# Reading a nanobody interface on a bacterial KTSC domain

A tyrosine stands out from a helix of the target, a bacterial KTSC domain-containing protein, offering both an aromatic ring and a hydroxyl group. That helix and the neighbouring strands form the site considered here.

Target sequence: MRFEDVYFSKEDRYSIGLETDSGRYYISIPVSNGLVDYEEYYAIDTEQYKLFLGNKSAAIPFVEACRRHEHDDLLIQKPGTNRGTPV

Starting nanobody (VHH): EVQLVESGGGVVQPGGSLRLSCAASGFTFSKSVMYWYRQAAGIERELIASITWDGSTNYVKSVKGRFTISRDNSENTMYLQMNSLRAEDTGLYYCAKDGWDIDDEVPPDAPVELYWGQGTLVTVSS

Structure prediction before any mutation:
């Protein structure tokens, strides 16, 4: 897995990027379980990548749904037993 | 046909500076996301900087504050200003773009593919 960020939103705390081993675009969000901070990576398609890079506010509903665990089927890396919460 | 041609590489001492250029043709440069990658010997290419069509930039930690990516849409050229160079910056530097421009309609299941230049060599040696 090679996650390479293309865009970072400090205000809304997410990144958009490329996973170059499998050839997928992603949105990632920071999470913490109290021991470590890490990123959760959600696969997005090419049209979402283009839309979100061109209109940052368009990404917000998707990012918030990720924080509510409504896109767990899109997770590139499955969560472990001590899954963090969005920070 | 998409063409990306890097130039500006060379030999420089630690602490020195170089400016790389990526001349682009065969696509609408002003509507593309552009990337700089580098490849050290024995390692896979790694993304180091990106710039969107509207000029937003991102950098990896190892170069942030030392390297500056920029674009000149009137010249169809992307740049990388490299300051405070270190031995670890030695490698082959590539410019790259997505296979789609912002105006293209893209099937949802289309694979991610990047177009690559041929690379320009940067050597930082004492």
């Amino acid at each position: 897995m090679r996650f390479e960020d293309v865009y970072f939103s400090k205000e809304d705390r997410y990144s958009i990027g490329l996973e170059t081993d499998s050839g997928r675009y992603y949105i990632s969000i920071p999470v913490s379980n109290g021991l470590v901070d890490y990123e959760e990576y959600y696969a997005i398609d090419t049209e979402q990548y283009k839309l979100f890079l061109g209109n940052k506010s368009a990404a917000i509903p998707f990012v918030e749904a990720c924080r509510r665990h409504e896109h767990d089927d899109l997770l590139i890396q499955k969560p472990g037993t001590n899954r963090g919460t969005p920070v | 046909e998409v063409q990306l041609v890097e130039s500006g590489g060379g030999v420089v001492q630690p602490g020195g500076s170089l400016r790389l250029s990526c001349a682009a043709s065969g696509f609408t440069f002003s509507k593309s996301v552009m990337y700089w990658y580098r490849q050290a010997a024995g390692i896979e290419r790694e993304l180091i900087a990106s710039i969107t069509w509207d000029g937003s930039t991102n950098y990896v930690k190892s170069v942030k504050g030392r390297f500056t990516i920029s674009r000149d849409n009137s010249e169809n050229t992307m740049y990388l200003q490299m300051n405070s160079l270190r031995a670890e910056d030695t490698g082959l530097y590539y410019c790259a773009k997505d296979g789609w421009d912002i105006d293209d309609e893209v099937p949802p299941d289309a694979p991610v593919e990047l177009y690559w230049g041929q690379g320009t060599l940067v050597t930082v040696s004492s």

All structures and outcomes here are computed, not measured, so the effects on binding may be mistaken. Numbering runs sequentially along each chain, not by an antibody scheme. Target residues are marked as such, and all others belong to the nanobody.

At the start, Y35 in CDR1, the first binding loop, hydrogen-bonds to that tyrosine, target Y49. CDR2 reaches target V6 and L53, CDR3 spans target Y25 and the helix, and the framework meets target R2 and E4. Each mutant is made from and compared with the template, the best design so far.

## The central tyrosines and nearby strands

What happens when Y35N is combined with N58H?

Prediction: The modelled interface deteriorates sharply. Y35 lies against target V6 and L18 while bonding to target Y49, whereas the shorter asparagine only grazes target V6. H58 keeps the hydrogen bond to the backbone of target D5 but leaves target V6. L47, S50 and V112 also lose hydrogen bonds, which suggests a disturbance across the site.

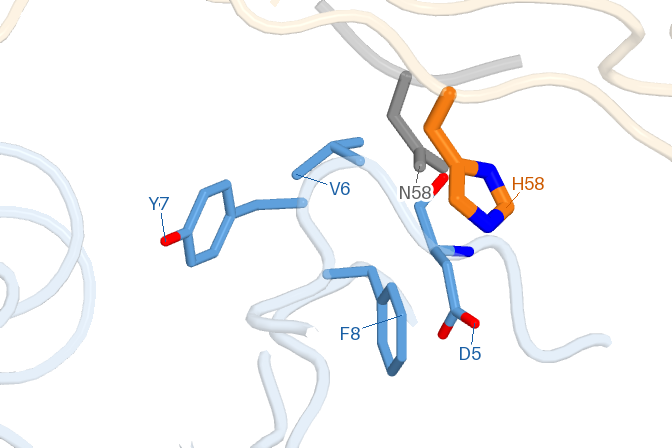
N58H near target D5, V6, Y7 and F8, with the old side chain gray, the new one orange and target residues blue. The close-ups each come from a single predicted structure, whose polar contacts are dashed; a bond that most other predictions lack is treated as absent in the text.

How do D98F, I102D and P111R fare together in CDR3?

Prediction: This mutant ranks far lower. In the template, D98 hydrogen-bonds to target Y25, I102 has a backbone hydrogen bond with target K50, and P111 skims target G23. The mutant cannot be placed reliably on the target, so its contacts offer no explanation.

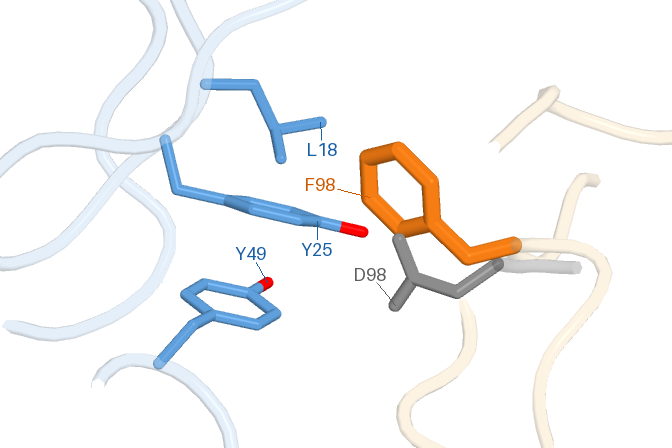
D98F laid onto the template's pose, beside target L18, Y25 and Y49.

What comes of two smaller side chains, W53F and V112A?

Prediction: Predicted affinity falls. F53 covers target L53 and G54, as tryptophan does. A112 retains the backbone bond to target G23 but no longer reaches target R24, and D98 loses its bond to target Y25. These losses may outweigh new contacts from S56 to target Y7 and from P108 to target T46.

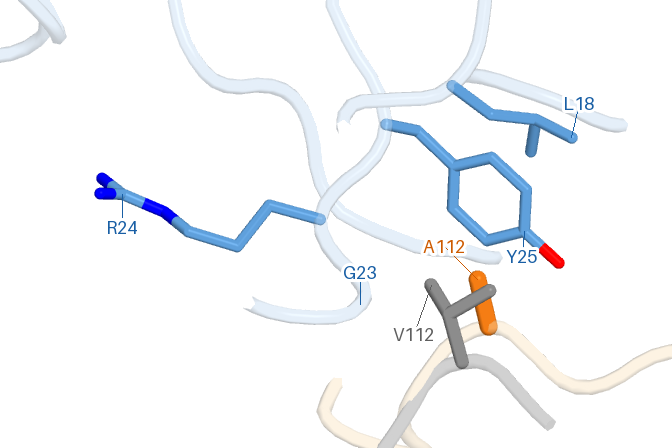
V112A among target L18, G23, R24 and Y25.

## The loops around the helical face

What do two new tyrosines in CDR3, G99Y and E113Y, do?

Prediction: The pair is favored by the calculation. Neither position has a steady target contact before or after, so the contacts do not explain the gain. Replacing a flexible glycine might restrain the loop, but that is conjecture. Both mutations enter the template.

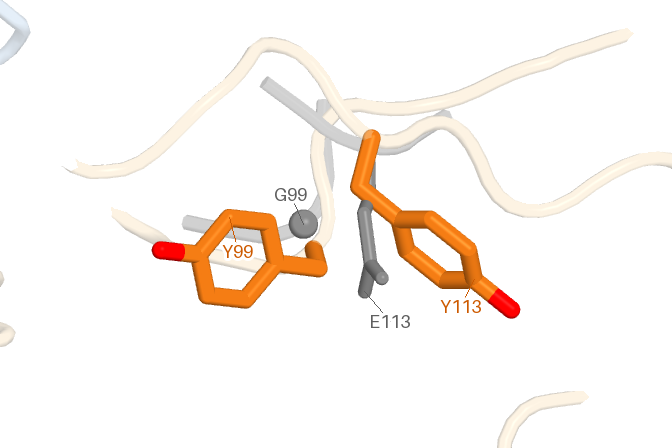
G99Y and E113Y, with no target residue near enough to draw.

How does W53F fare when its partner is I102Y?

Prediction: The modelled interface improves. F53 gives up tryptophan's contact with target K50 but stays on target L53 and G54. Y102 keeps the backbone bond with target K50 and now also rests against target K50 and G54, so CDR3 may take over helix surface that CDR2 vacates. S56 meets target Y7, and P108 gains a backbone bond to target T46. Both mutations are carried forward.

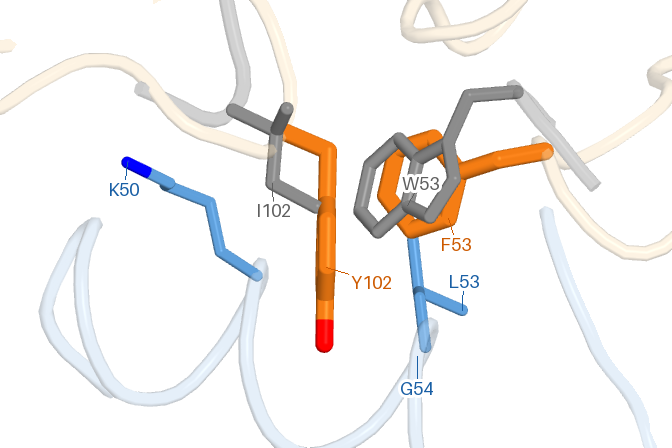
W53F and I102Y beside target K50, L53 and G54.

What follows from one mutation in each loop, F29I, T52V and A110V?

Prediction: Predicted affinity rises. Valine replaces threonine's hydroxyl with a methyl group, turning a glancing contact into nonpolar packing against target L53. Position 29 has no steady target contact, and V110 keeps the backbone bond with target T46. Elsewhere, D98 replaces W100 in packing against target Y25, and P108 loses its backbone bond. T52V is a plausible contributor, though it is not tested alone. All three join the template.

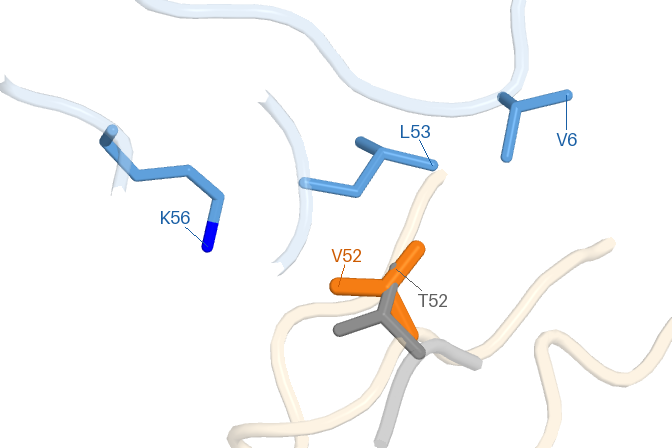
T52V with target V6, L53 and K56.

What if the loops facing the helix take V52N and Y102E?

Prediction: The modelled interaction gets much weaker. N52 trades packing against target L53 for a hydrogen bond to its backbone, while E102 preserves the backbone bond with target K50. S50 and S56 lose their packing against target V6 and Y7, respectively. A new hydrogen bond may not repay lost nonpolar contact, since polar groups must shed water to form it.

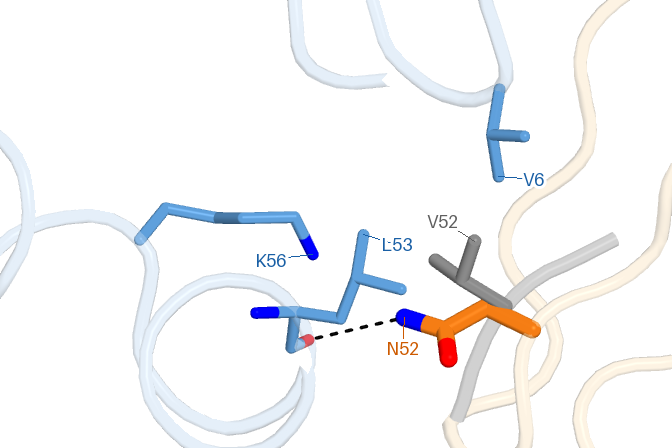
V52N alongside target V6, L53 and K56.

## The CDR3 footprint and its CDR2 neighbour

How does CDR3 respond to D101W with V112L?

Prediction: The mutant ranks lower. Position 101 only brushes target K50 with either side chain. L112 reaches target L18 but loses target R24 and the backbone bond to target G23, and D98 stops packing against target Y25. The longer leucine may hold the main chain away from its partner.

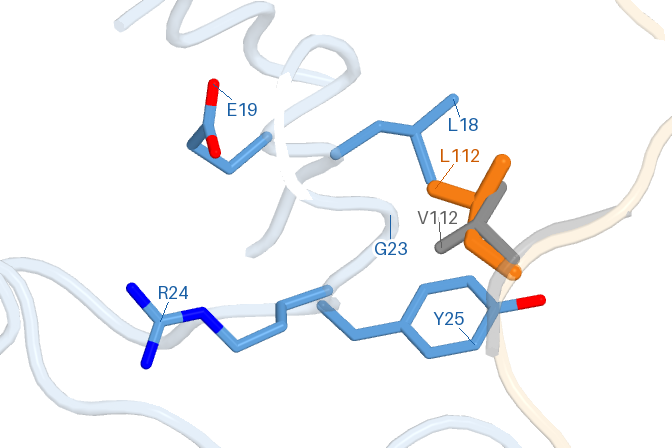
V112L among target L18, E19, G23, R24 and Y25.

What is the effect of D98L together with W100F?

Prediction: Predicted affinity falls steeply. D98 and W100 both hydrogen-bond to target Y25 in the template, and neither replacement side chain can do so. L98 lies against target Y25 and Y49, while F100 keeps target K50 but loses target T46 and Y49. V110 also loses its backbone bond. Target Y25 appears to need polar partners as well as cover for its ring.

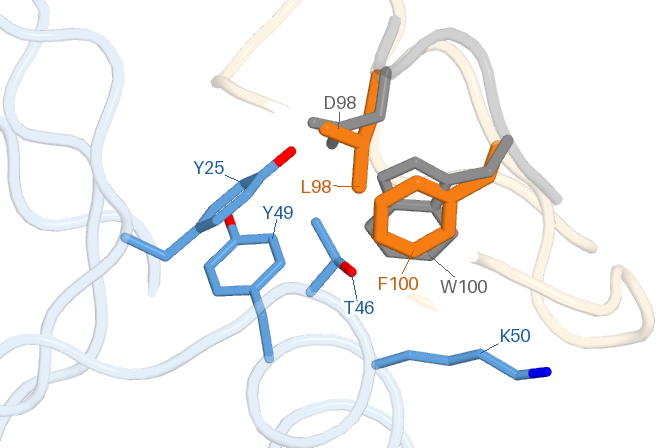
W100F and D98L with target Y25, T46, Y49 and K50.

Where does V52N rank when paired with P111E?

Prediction: It ranks lower than the template. N52 again exchanges packing for a bond to the backbone of target L53, and S50 and S56 again lose packing. E111 makes only faint contact with target G23 and T46, while L114 gains target L18. The repeated pattern points toward asparagine as a liability, although neither mutant isolates it.

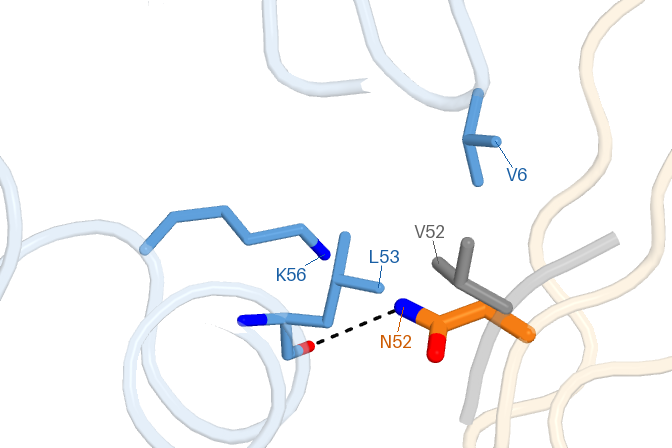
V52N near target V6, L53 and K56.

What do the acidic substitutions E105D and P108E bring to CDR3?

Prediction: Predicted affinity is essentially unchanged. Position 105 remains at the fringe of target K50. E108 exchanges proline's contact with target D45 for packing against target E47 and a backbone bond to target T46, and V106 also meets target E47. However, the new negative charge sits near target D45 and E47, so repulsion may cancel the gains. The template stays as it is.

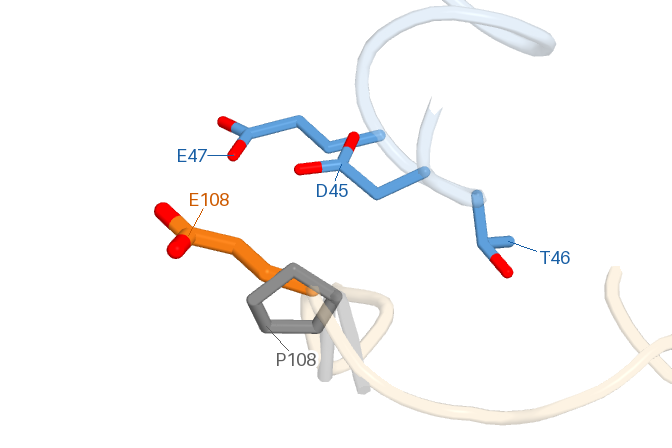
P108E beside target D45, T46 and E47.

## CDR1 and the centre of the site

What happens with V33I in CDR1 and D98L in CDR3?

Prediction: The combination is strongly disfavored by the calculation. In the template, V33 lightly touches target V6, Y49 and L53, and D98 bonds to target Y25. No dependable arrangement emerges for the mutant. Losing the aspartate fits the earlier results at position 98, but the larger I33 could also matter.

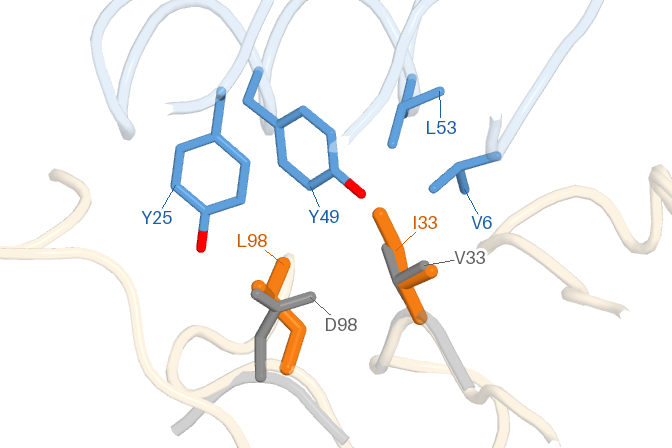
D98L and V33I laid onto the template's pose, with target V6, Y25, Y49 and L53.

How about V33K alongside F53V?

Prediction: This mutant ranks far lower. Its position on the target is uncertain, so only the old contacts can guide us. Lysine would bring a charge close to the nonpolar target V6 and L53, and valine would remove the ring covering target L53 and G54. Either could be costly.

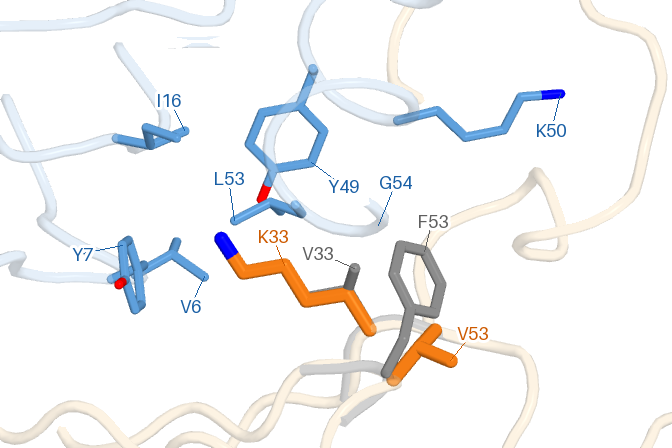
F53V and V33K laid onto the template's pose, with target residues including V6, Y49, L53 and G54.

What results from Y35W with V106T?

Prediction: The modelled interface deteriorates markedly. W35 still lies against target V6 and L18 but loses the hydrogen bond to target Y49, which bonds to D98 instead. T106 keeps valine's contact with target T46. Y99 and L114 gain contacts, while L47 loses its backbone bond with target E4 and S56 leaves target Y7. An aromatic ring alone seems insufficient at position 35.

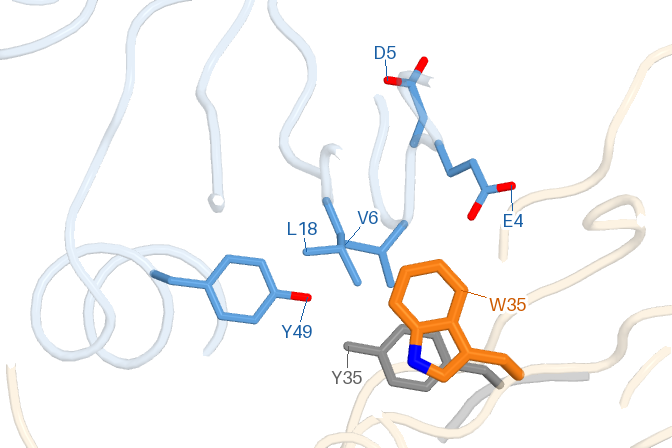
Y35W among target E4, D5, V6, L18 and Y49.

How does the site take S50V in CDR2 and V112I in CDR3?

Prediction: The modelled interaction gets weaker. Each position keeps its packing partners but loses a hydrogen bond. V50 has no hydroxyl to offer the backbone of target V6, and I112 no longer pairs its backbone with target G23. Y35, S56 and P108 also lose packing, although Y99 gains a bond to target T46. The added bulk may unsettle a close fit.

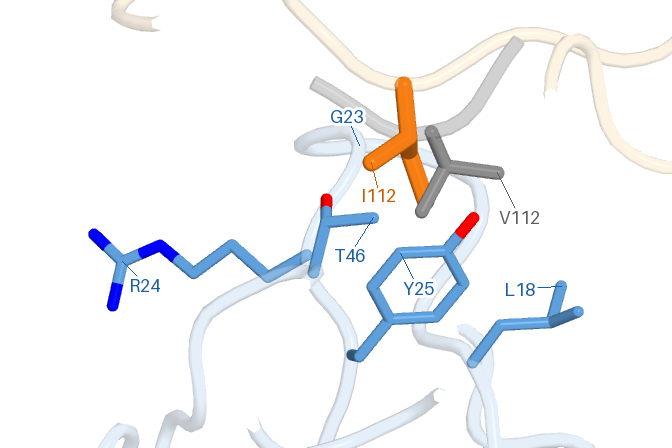
V112I with target L18, G23, R24, Y25 and T46.

What changes with W100Y and D104W?

Prediction: Predicted affinity falls a long way. Y100 retains target T46 but loses tryptophan's bond to target Y25 and its packing against target Y49 and K50. W104 keeps the backbone bond with target K50 and adds no packing. Nearby, D101 replaces Y102 in bonding to target K50. As with W100F, a smaller ring appears unable to bridge strand and helix.

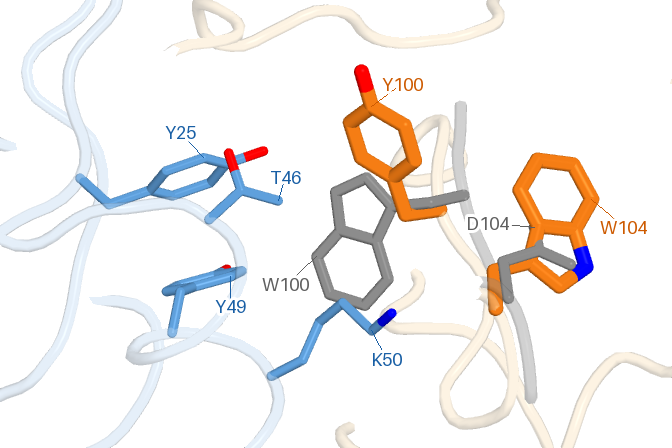
W100Y and D104W beside target Y25, T46, Y49 and K50.

What does the combination Y35L, D98W and V112H produce?

Prediction: The calculation heavily disfavors it. W98 spreads across target V6, L18, Y25 and Y49, much of it surface that Y35 covers in the template, but lacks aspartate's hydrogen bond. L35 and H112 have no steady target contact, and the framework loses some of its hold on target E4. Extra packing from W98, W100 and Y102 apparently cannot compensate.

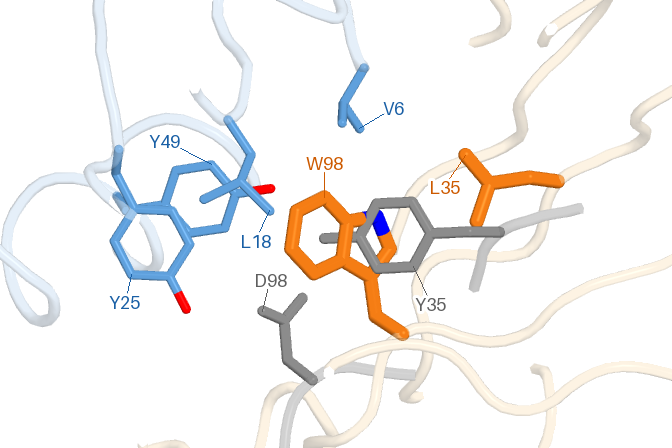
D98W and Y35L with target V6, L18, Y25 and Y49.

## The CDR2 rim

How do the larger side chains of V52M and S56W fare?

Prediction: The modelled interface deteriorates. M52 keeps target L53 and adds target V6, while W56 rests against target Y7 as serine does. V33 and L47 gain packing too. The contacts do not explain this result, and they show that touching more of the target need not raise a design's rank.

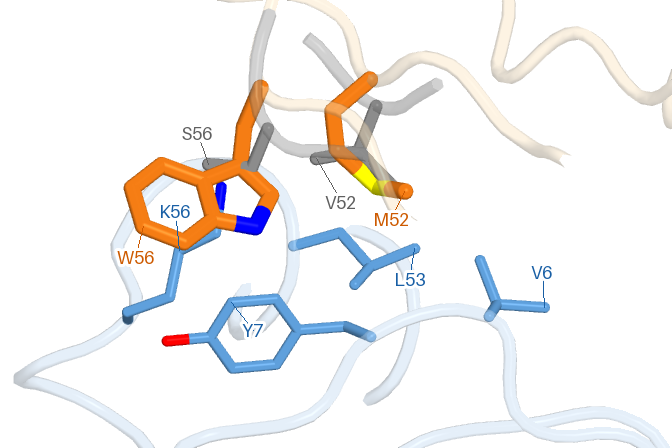
V52M and S56W near target V6, Y7, L53 and K56.

What if F53W restores the original tryptophan while P108D changes CDR3?

Prediction: The modelled interaction weakens. W53 regains target K50 while keeping target L53 and G54. D108 stays against target D45 but puts a negative charge near target D45 and E47, without the backbone bond that E108 makes. W100 and P111 gain packing, and S56 loses it. Uncompensated repulsion is a possible cause, though the tryptophan may share responsibility.

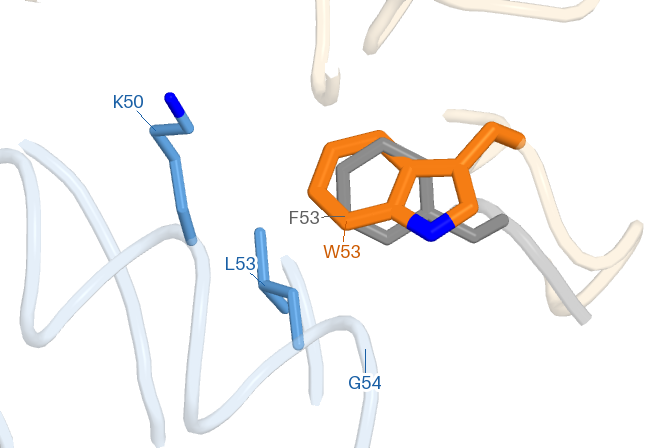
F53W beside target K50, L53 and G54.

## The interface as a whole

The best design carries F29I, T52V, W53F, G99Y, I102Y, A110V and E113Y. It ranks far higher than the starting nanobody, and its interface is predicted with confidence.

Final sequence: EVQLVESGGGVVQPGGSLRLSCAASGFTISKSVMYWYRQAAGIERELIASIVFDGSTNYVKSVKGRFTISRDNSENTMYLQMNSLRAEDTGLYYCAKDYWDYDDEVPPDVPVYLYWGQGTLVTVSS

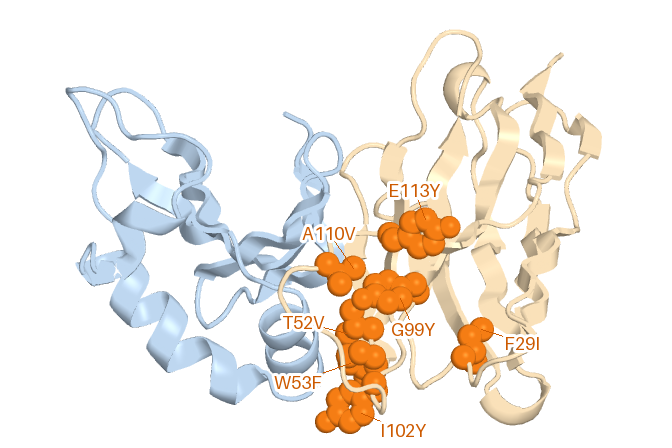
The final complex, with the target pale blue, the nanobody pale orange and side chains that differ from the start as orange spheres.

Because the mutations come in groups, the preferences at single positions are inferences. At the centre, the predictions favor side chains that combine packing with hydrogen bonds to the target's tyrosines: Y35 for target Y49, and D98 and W100 for target Y25. Along the strands, they favor a small hydroxyl-bearing S50 at target V6, and valine at 112, which reaches target R24 while keeping the backbone bond to target G23. N58 bonds to target D5, and framework residues Y37, E44, R45 and L47 hold target R2 and E4.

On the helical face, the predictions favor a compact nonpolar V52 and an aromatic F53 at target L53. These are accompanied by a salt bridge from D54 to target K56, and by backbone bonds from Y102 and D104 to target K50 and from V110 to target T46. Acidic residues at 108, near target D45 and E47, bring no predicted gain. The changes to avoid, by these calculations, are asparagine at 52, a smaller or larger residue at 112, and any replacement at 35, 98 or 100 that sacrifices its hydrogen bond to a target tyrosine.